# Editing a minibinder for a Pseudomonas condensation domain-containing protein

The target is a condensation domain-containing protein from Pseudomonas.

Target sequence: MNARQLLELFDRHAVALEVDGDKLRCKAPRGFLTGEMLQALKLHKLELIARLNGADPAAIPRRSDGQADVPLSFSQRQLWFLDQLEPGSAFYNVPTAVTLKGPLDVTVLESALNGLVARHEILRTTFRSIDGEPRQVVHAAMPLMLSVTDLRSAADAERETIIRAAVEHDAKSPFDLAHGPLFRASLLRLADDEYLWLYCVHHIIA

Starting binder: MPEDELDLKYGNGLVEVDPNGDVIPYLLREEEDLYYIARYLYDPKTDKLKLLDPNPPRFKTKEEAYEYARKNYGDFGKFFDQ

Modelled complex:
């Protein structure tokens, strides 16, 4: 990851980055900074300092409109290029874990998620290289299967271990931009009326 | 008592890259109703955080710990207020 790519990522995720002489200081949401990001901060410290001391405000890239099968936006092109440089990276995964309390109909939730996929082309989009140029490929359908792992009968210590492993696996499982899907969701059932909802999207479609 | 080694996820919210290029996470910790600032060194080979200051000073309030950090570790104090 280069310094410009890191700065753009940090700006999108509300990461504060400041210069203090020859020191670089970062405030991020807890859990956001990965080992890859920390290594990039170390590797590019001097360039980051130089850019922050003289940086222009980044223009938000404008997407080309009026085409059913469009080229990538400026931001999408950069994220696609980063993915090509480091295939199988989870760096641009945007994982979320949310506790859901109360009665939940898993079938209704799955139908609602598939309704969103049907309604929003970006959730049915993959990214292919054609003659060295990335293109958005919009698919007619990309059904989401909502898995449920039932943890109600697990012992407390074993359950905690399973939850930690599932959250880490969801956050770190890479997406395949060429084949998709670039969005996934799953449930851990903790009690009759309590679930942990795991949801992950690749930043290129977020 | 600060832990000697941590997984990255516990110390990855407030980070400084120092003049030597070392990555140093900072944590506000509470133990027995006292507060302290624990500093760690990020080790890229192990992806772990190793304790830098085994016996940091302890304070009765968060504000005192933040003021210590501002005086001794630069102007990080504004990040601890958030």
């Amino acid at each position: 990851m280069n310094a410009r790519q890191l700065l753009e990522l940090f700006d999108r995720h509300a990461v504060a980055l400041e210069v203090d002489g020859d020191k670089l200081r970062c405030k991020a949401p807890r859990g956001f900074l990965t080992g890859e990001m920390l290594q990039a901060l170390k590797l590019h410290k001097l360039e980051l300092i130089a850019r922050l001391n003289g940086a222009d405000p980044a223009a938000i890239p404008r997407r080309s409109d009026g085409q059913a099968d469009v080229p990538l936006s400026f931001s999408q092109r950069q994220l696609w290029f980063l993915d090509q440089l480091e295939p199988g990276s989870a760096f641009y995964n945007v994982p979320t874990a949310v506790t859901l309390k109360g009665p939940l109909d898993v079938t209704v939730l799955e139908s609602a998620l598939n309704g969103l996929v049907a309604r929003h082309e970006i959730l049915r989009t993959t990214f292919r290289s054609i003659d060295g140029e990335p293109r958005q490929v919009v698919h007619a359908a990309m059904p989401l299967m909502l898995s449920v792992t039932d943890l109600r009968s697990a012992a407390d210590a074993e359950r905690e271990t399973i939850i930690r492993a599932a959250v880490e696996h969801d956050a770190k499982s890479p997406f395949d931009l060429a084949h998709g899907p670039l969005f996934r969701a799953s449930l851990l059932r903790l009690a009759d009326d309590e679930y942990l909802w795991l949801y992950c999207v690749h930043h290129i479609i977020a | 008592m600060p832990e000697d080694e941590l997984d990255l996820k516990y110390g990855n919210g407030l980070v400084e890259v120092d003049p030597n290029g070392d990555v140093i996470p900072y944590l506000l910790r509470e133990e027995e109703d006292l507060y302290y600032i624990a500093r760690y060194l990020y080790d890229p080979k192990t992806d772990k955080l190793k304790l830098l200051d085994p016996n940091p000073p302890r304070f009765k309030t968060k504000e005192e710990a933040y003021e210590y950090a501002r005086k001794n570790y630069g102007d990080f104090g504004k990040f601890f207020d958030q």

All structures and effects on binding here are a model's predictions, and nothing was measured.

## Variant 1

The binder's Glu16, in its first strand, lies against target Arg25. Is E16Y bad news for binding, compared with the parent (the best design so far)?

Yes, predicted binding falls. Tyr16 rests on target Lys23 instead, and binder Val17 loses touch with target Leu41. An acid probably suits this positively charged stretch better than an aromatic ring does.

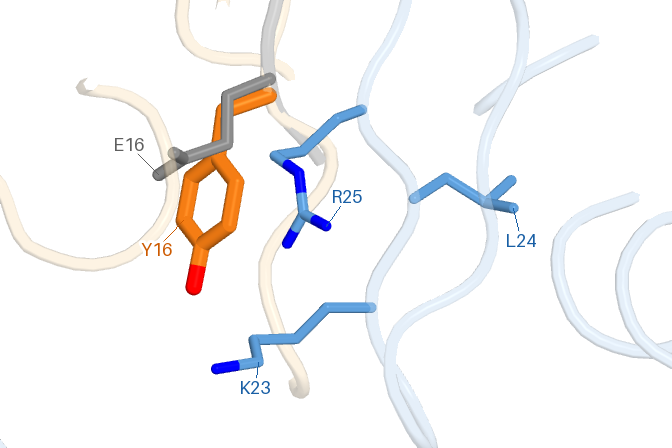
E16Y near target Lys23 and Arg25, with the old binder overlaid on the new pose (old side chain gray, new orange, target residues blue). Here and below, any dashes link polar atoms that lie close in one sampled model; the discussion ignores those that don't recur across predictions.

## Variant 2

In the binder, Val15 and Val17 form backbone hydrogen bonds to target Cys26 and Leu24. Val15 also touches target Leu33 and Leu38, Val17 touches Leu24, Leu41 and Lys45, and the loop residue Pro19 meets Asp22, Lys23 and Lys45. Does V15I+V17A+P19K hold on as well as the parent?

No, it is predicted to hold far less well, with no reliable placement on the target. Resizing both valines may spoil their hydrophobic fit, and Lys19 may repel the target's lysines.

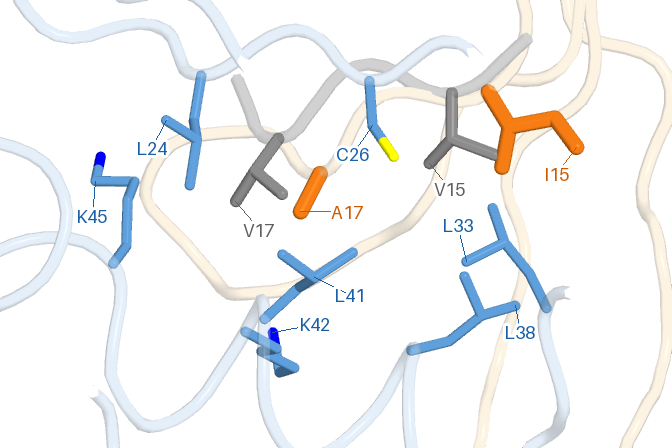
V15I and V17A overlaid on the parent's pose, among target Leu24, Leu33, Leu38 and Leu41.

## Variant 3

The binder's loop residue Leu8 touches target Thr34 and Leu38, Lys9 grazes Arg30, and Val17 sits against Leu24, Leu41 and Lys45. Is L8V+K9W+V17R worth making?

Probably not: predicted binding drops sharply, and the model cannot settle on a complex. Arg17 is a likely culprit, bringing a long, charged side chain among leucines and beside a lysine, but it is not tested alone.

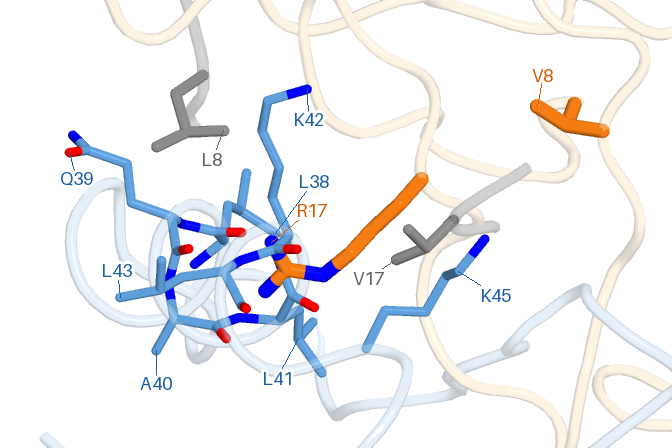
L8V and V17R overlaid on the parent's pose, near target Leu38, Leu41 and Lys45.

## Variant 4

Lys78, in the binder's last loop, makes no lasting contact with the target. Is K78H a step forward or back?

It is a predicted step forward and becomes the parent. His78 hydrogen-bonds to target Glu18. The shorter, less flexible side chain may hold that contact more easily, while carrying less positive charge near target Arg25 and Lys27.

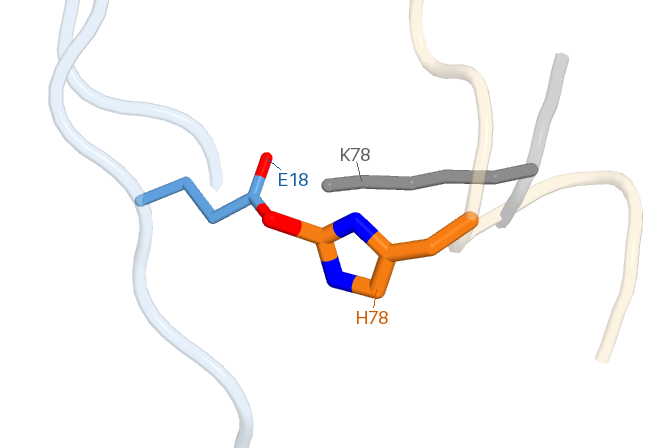
K78H beside target Glu18, with the old binder overlaid on the new pose.

## Variant 5

Binder Leu14, in the first strand, leans on target Lys27, Asn20 has no regular partner, and binder Asp22, in the second strand, forms a salt bridge with target Lys42. Does L14F+N20D+D22Q spell trouble for binding?

Yes, binding is predicted to weaken. Phe14 reaches both Arg25 and Lys27, but Asp20 only brushes Lys45 and neutral Gln22 cannot keep the salt bridge. Binder Gly13 also trades its backbone bond with target Ala28 for one with Lys27. Either the lost charge pair or this shift could explain the decline.

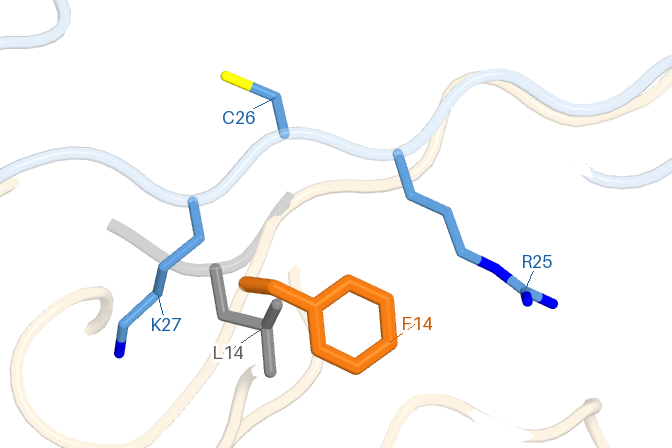
L14F beside target Arg25, Cys26 and Lys27.

## Variant 6

Binder His78 hydrogen-bonds to target Glu18. Does H78L keep the parent's grip?

Yes, the predicted grip is about the same, and the parent stays. Leu78 nestles against Glu18 and Lys27, while binder Phe79 loses contact with target Ala16 and Glu18. The hydrogen bond seems replaceable, so shedding lysine may be what helped at this position.

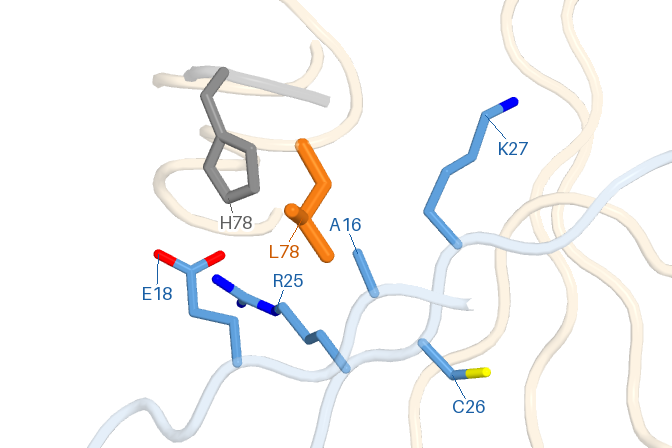
H78L near target Glu18, Arg25 and Lys27.

## Variant 7

Binder Val15 pairs with target Cys26 and touches Leu33 and Leu38. In the binder's last loop, Phe76 lies on target Arg25 and His78 bonds to Glu18. Is V15A+F76Y+H78Q worthwhile?

Probably not. A large loss is predicted, with no dependable binding arrangement. Alanine may leave a gap against the two leucines, although the other edits could contribute.

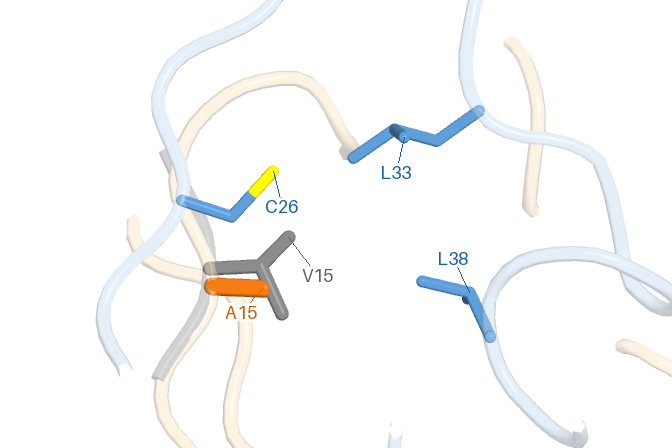
V15A overlaid on the parent's pose, beside target Cys26, Leu33 and Leu38.

## Variant 8

The binder's Asn20, in a loop, and Pro25, in the second strand, have no persistent target contacts, while His78 bonds to target Glu18. How does N20Y+P25A+H78L compare with the parent?

It is a predicted improvement, and all three edits carry forward. Tyr20 reaches target Arg128 and Val137, and binder Asp22 gains a salt bridge to Arg128 and a hydrogen bond to His179. Ala25 and Leu78 make no sustained contact. Since H78L alone changed little, the large ring extending the interface is a plausible cause, though P25A may matter too.

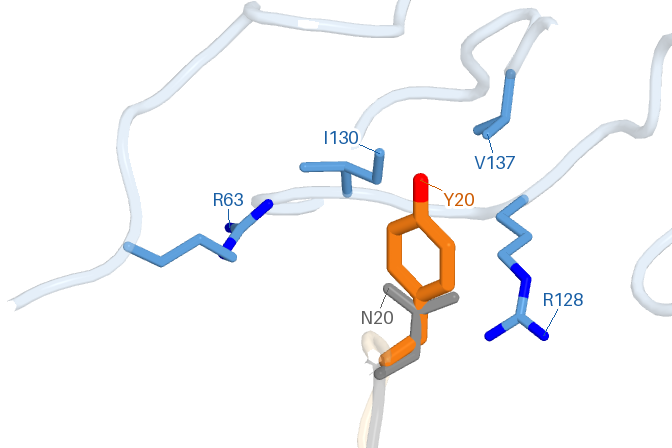
N20Y near target Arg128 and Val137, with the old binder overlaid on the new pose.

## Variant 9

Binder Leu8 rests against target Thr34 and Leu38. Is L8P bad news for binding?

It is neither good nor bad in the prediction, so the parent stays. Pro8 sits on Gly35 in a target helix. Binder Val17 gains contact with target Leu24, and binder Asp22 a salt bridge with Lys42, but Asp75 loses its backbone bond to target Arg25. These and other shifts appear to cancel.

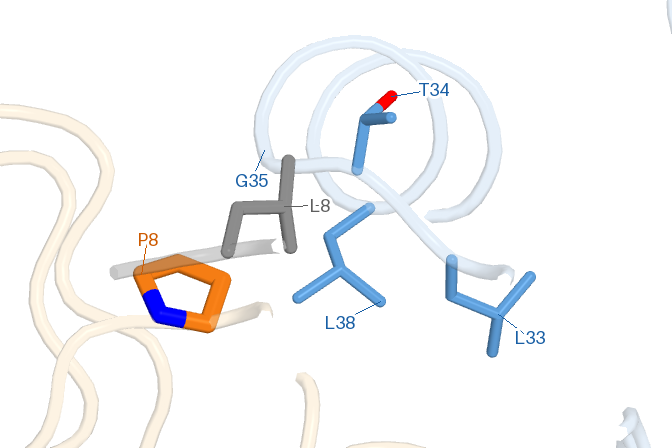
L8P beside target Thr34, Gly35 and Leu38.

## Variant 10

Binder Met1 has no fixed partner, the backbone of loop residue Asn12 bonds to target Lys27, and Tyr42, in the third strand, touches target Leu38. Does M1Q+N12D+Y42R hold on as well as the parent?

No, predicted binding is much weaker, and no convincing complex emerges. Arginine seems a poor substitute for an aromatic ring against leucine, but the effects of the edits cannot be separated.

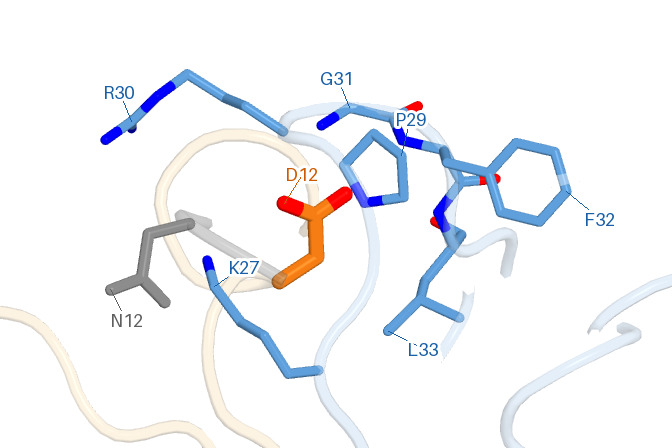
N12D overlaid on the parent's pose, near target Lys27, Arg30 and Gly31.

## Variant 11

Binder Leu8 touches target Thr34 and Leu38, Val17 pairs with Leu24 and touches Leu41 and Lys45, and the backbone of loop residue Asp75 bonds to Arg25. Is L8A+V17I+D75A worth a try?

Probably not, as predicted binding falls steeply. Ile17 keeps its contacts and adds side-chain contact with Leu24, but both alanines only skim the target. Binder Leu14 slips off target Lys27, and Val15 off Leu38. The bulkier isoleucine may displace the strand, or the alanines may remove its support.

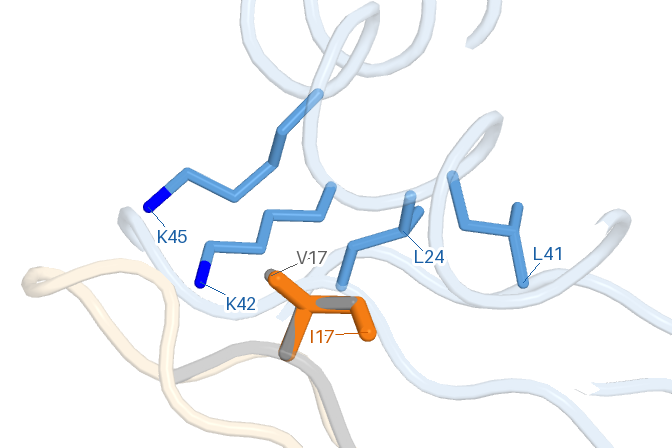
V17I among target Leu24, Leu41, Lys42 and Lys45.

## Variant 12

Binder Leu8 contacts target Thr34 and Leu38, Asn12 bonds through its backbone to Lys27, and binder Leu41, in the third strand, touches target His179. Where does L8P+N12Q+L41V stand against the parent?

It comes out ahead in predicted binding and becomes the parent. Pro8 meets Gly35, Gln12 lies along Arg30, and Val41 still touches His179. Binder Gly11 gains a backbone hydrogen bond with target Gly31, and binder Asp22 again pairs with Lys42. L8P alone was about neutral, so the gain likely needs at least one other edit, perhaps by settling this binder loop.

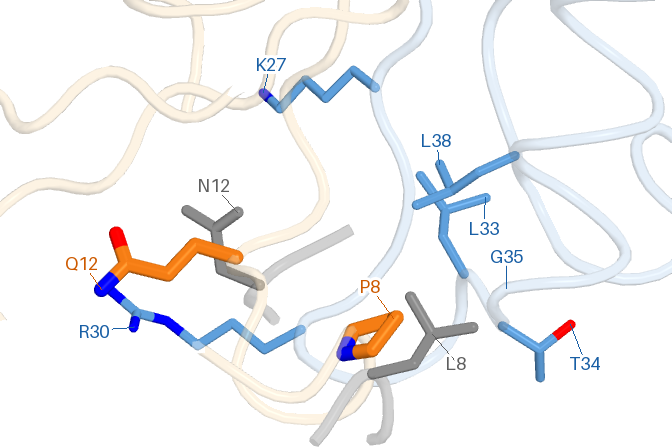
L8P and N12Q near target Arg30, Gly35 and Leu38.

## Variant 13

Binder Met1 touches target His169, Glu16 lies along Arg25 and forms a salt bridge with it, and the loop residue Pro44 rests on Gln39. Is M1T+E16D+P44S bad news for binding?

Yes, a large drop is predicted. Asp16 forms salt bridges with both Lys23 and Arg25 but no longer lies along the arginine. Thr1 loses His169, Ser44 hardly reaches Gln39, and the bond from binder Gly11 to target Gly31 disappears. An extra charge pair apparently cannot make up for the lost close fit.

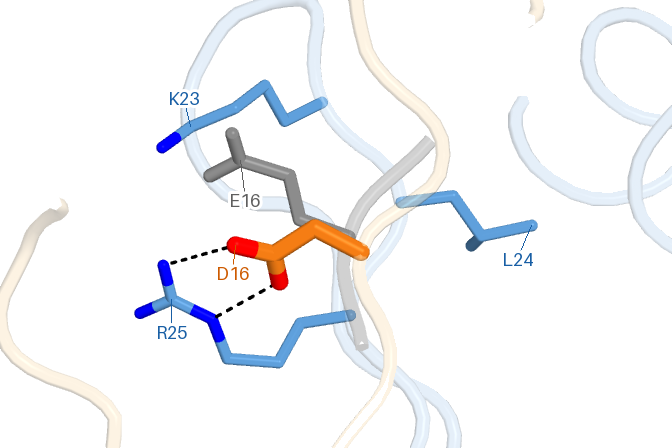
E16D beside target Lys23 and Arg25.

## Variant 14

Binder Asp18 ends the first strand with a backbone bond to target Lys45. In the binder's loops, Arg58 grazes target Thr149, and Leu78 touches Glu18 and bonds through its backbone to Lys27. Does D18V+R58L+L78I hold on as firmly as the parent?

No, the predicted hold is far weaker, with no trustworthy placement. Removing an acid near the target's lysines may hurt, but the old contacts do not clearly explain so large a loss.

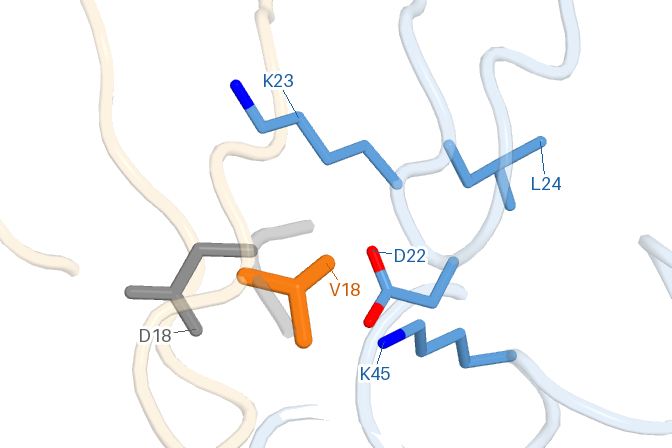
D18V overlaid on the parent's pose, near target Lys23 and Lys45.

## Variant 15

In the binder's loops, Gln12 lies on target Arg30, Pro19 touches target Asp22 and Lys23, and Asp53 has no stable partner. Is Q12L+P19H+D53L worth making?

Probably not; binding is predicted to fall a long way. His19 hydrogen-bonds to target Asp22 but leaves Lys23, Leu12 only brushes Arg30 and Leu33, and Leu53 finds no partner. The bond from binder Gly11 to target Gly31 is lost, as is binder Pro54's contact with target Arg184. Glutamine and the rigid proline may help keep their loops in shape.

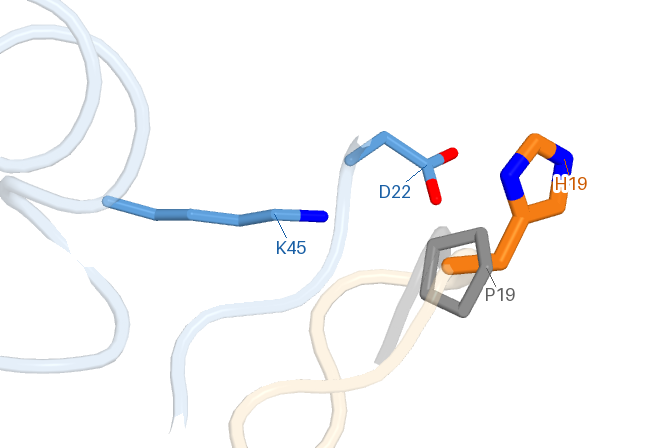
P19H near target Asp22 and Lys45, with the old binder overlaid on the new pose.

## What the target wants from a binder

The best design is variant 12, which carries L8P+N12Q+N20Y+P25A+L41V+K78L. It is predicted to bind far better than the start, with a confidently modelled interface.

Final binder: MPEDELDPKYGQGLVEVDPYGDVIAYLLREEEDLYYIARYVYDPKTDKLKLLDPNPPRFKTKEEAYEYARKNYGDFGLFFDQ

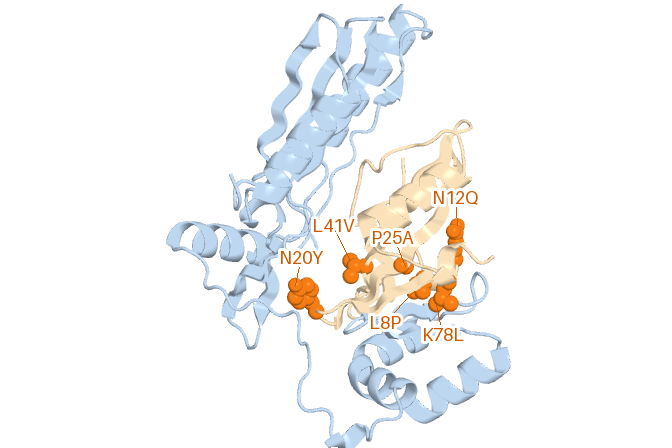
The final complex, target pale blue and binder pale orange, with side chains that differ from the start as orange spheres.

The predictions favor a binder strand that pairs with the target's backbone at Leu24 and Cys26, extended by bonds from binder Gly11 and Gly13 to target Gly31 and Ala28. They favor valines at binder positions 15 and 17, facing the target's leucines. Every variant altering either valine fares much worse, though always with other edits present.

Around this core, the predictions favor acids facing positive charges: binder Glu16 at target Arg25, and binder Asp22 at Lys42. Binder Tyr42 lies against the target helix at Leu38 and Gln39, and Tyr20 extends the interface, ending up on target His139. Position 8 accepts leucine or proline, and position 78 appears to prefer histidine or leucine to lysine.

The predictions argue against tyrosine at position 16. Less certainly, they discourage arginine against the target's leucines, replacing Pro19, and trading a close fit for extra polar contacts.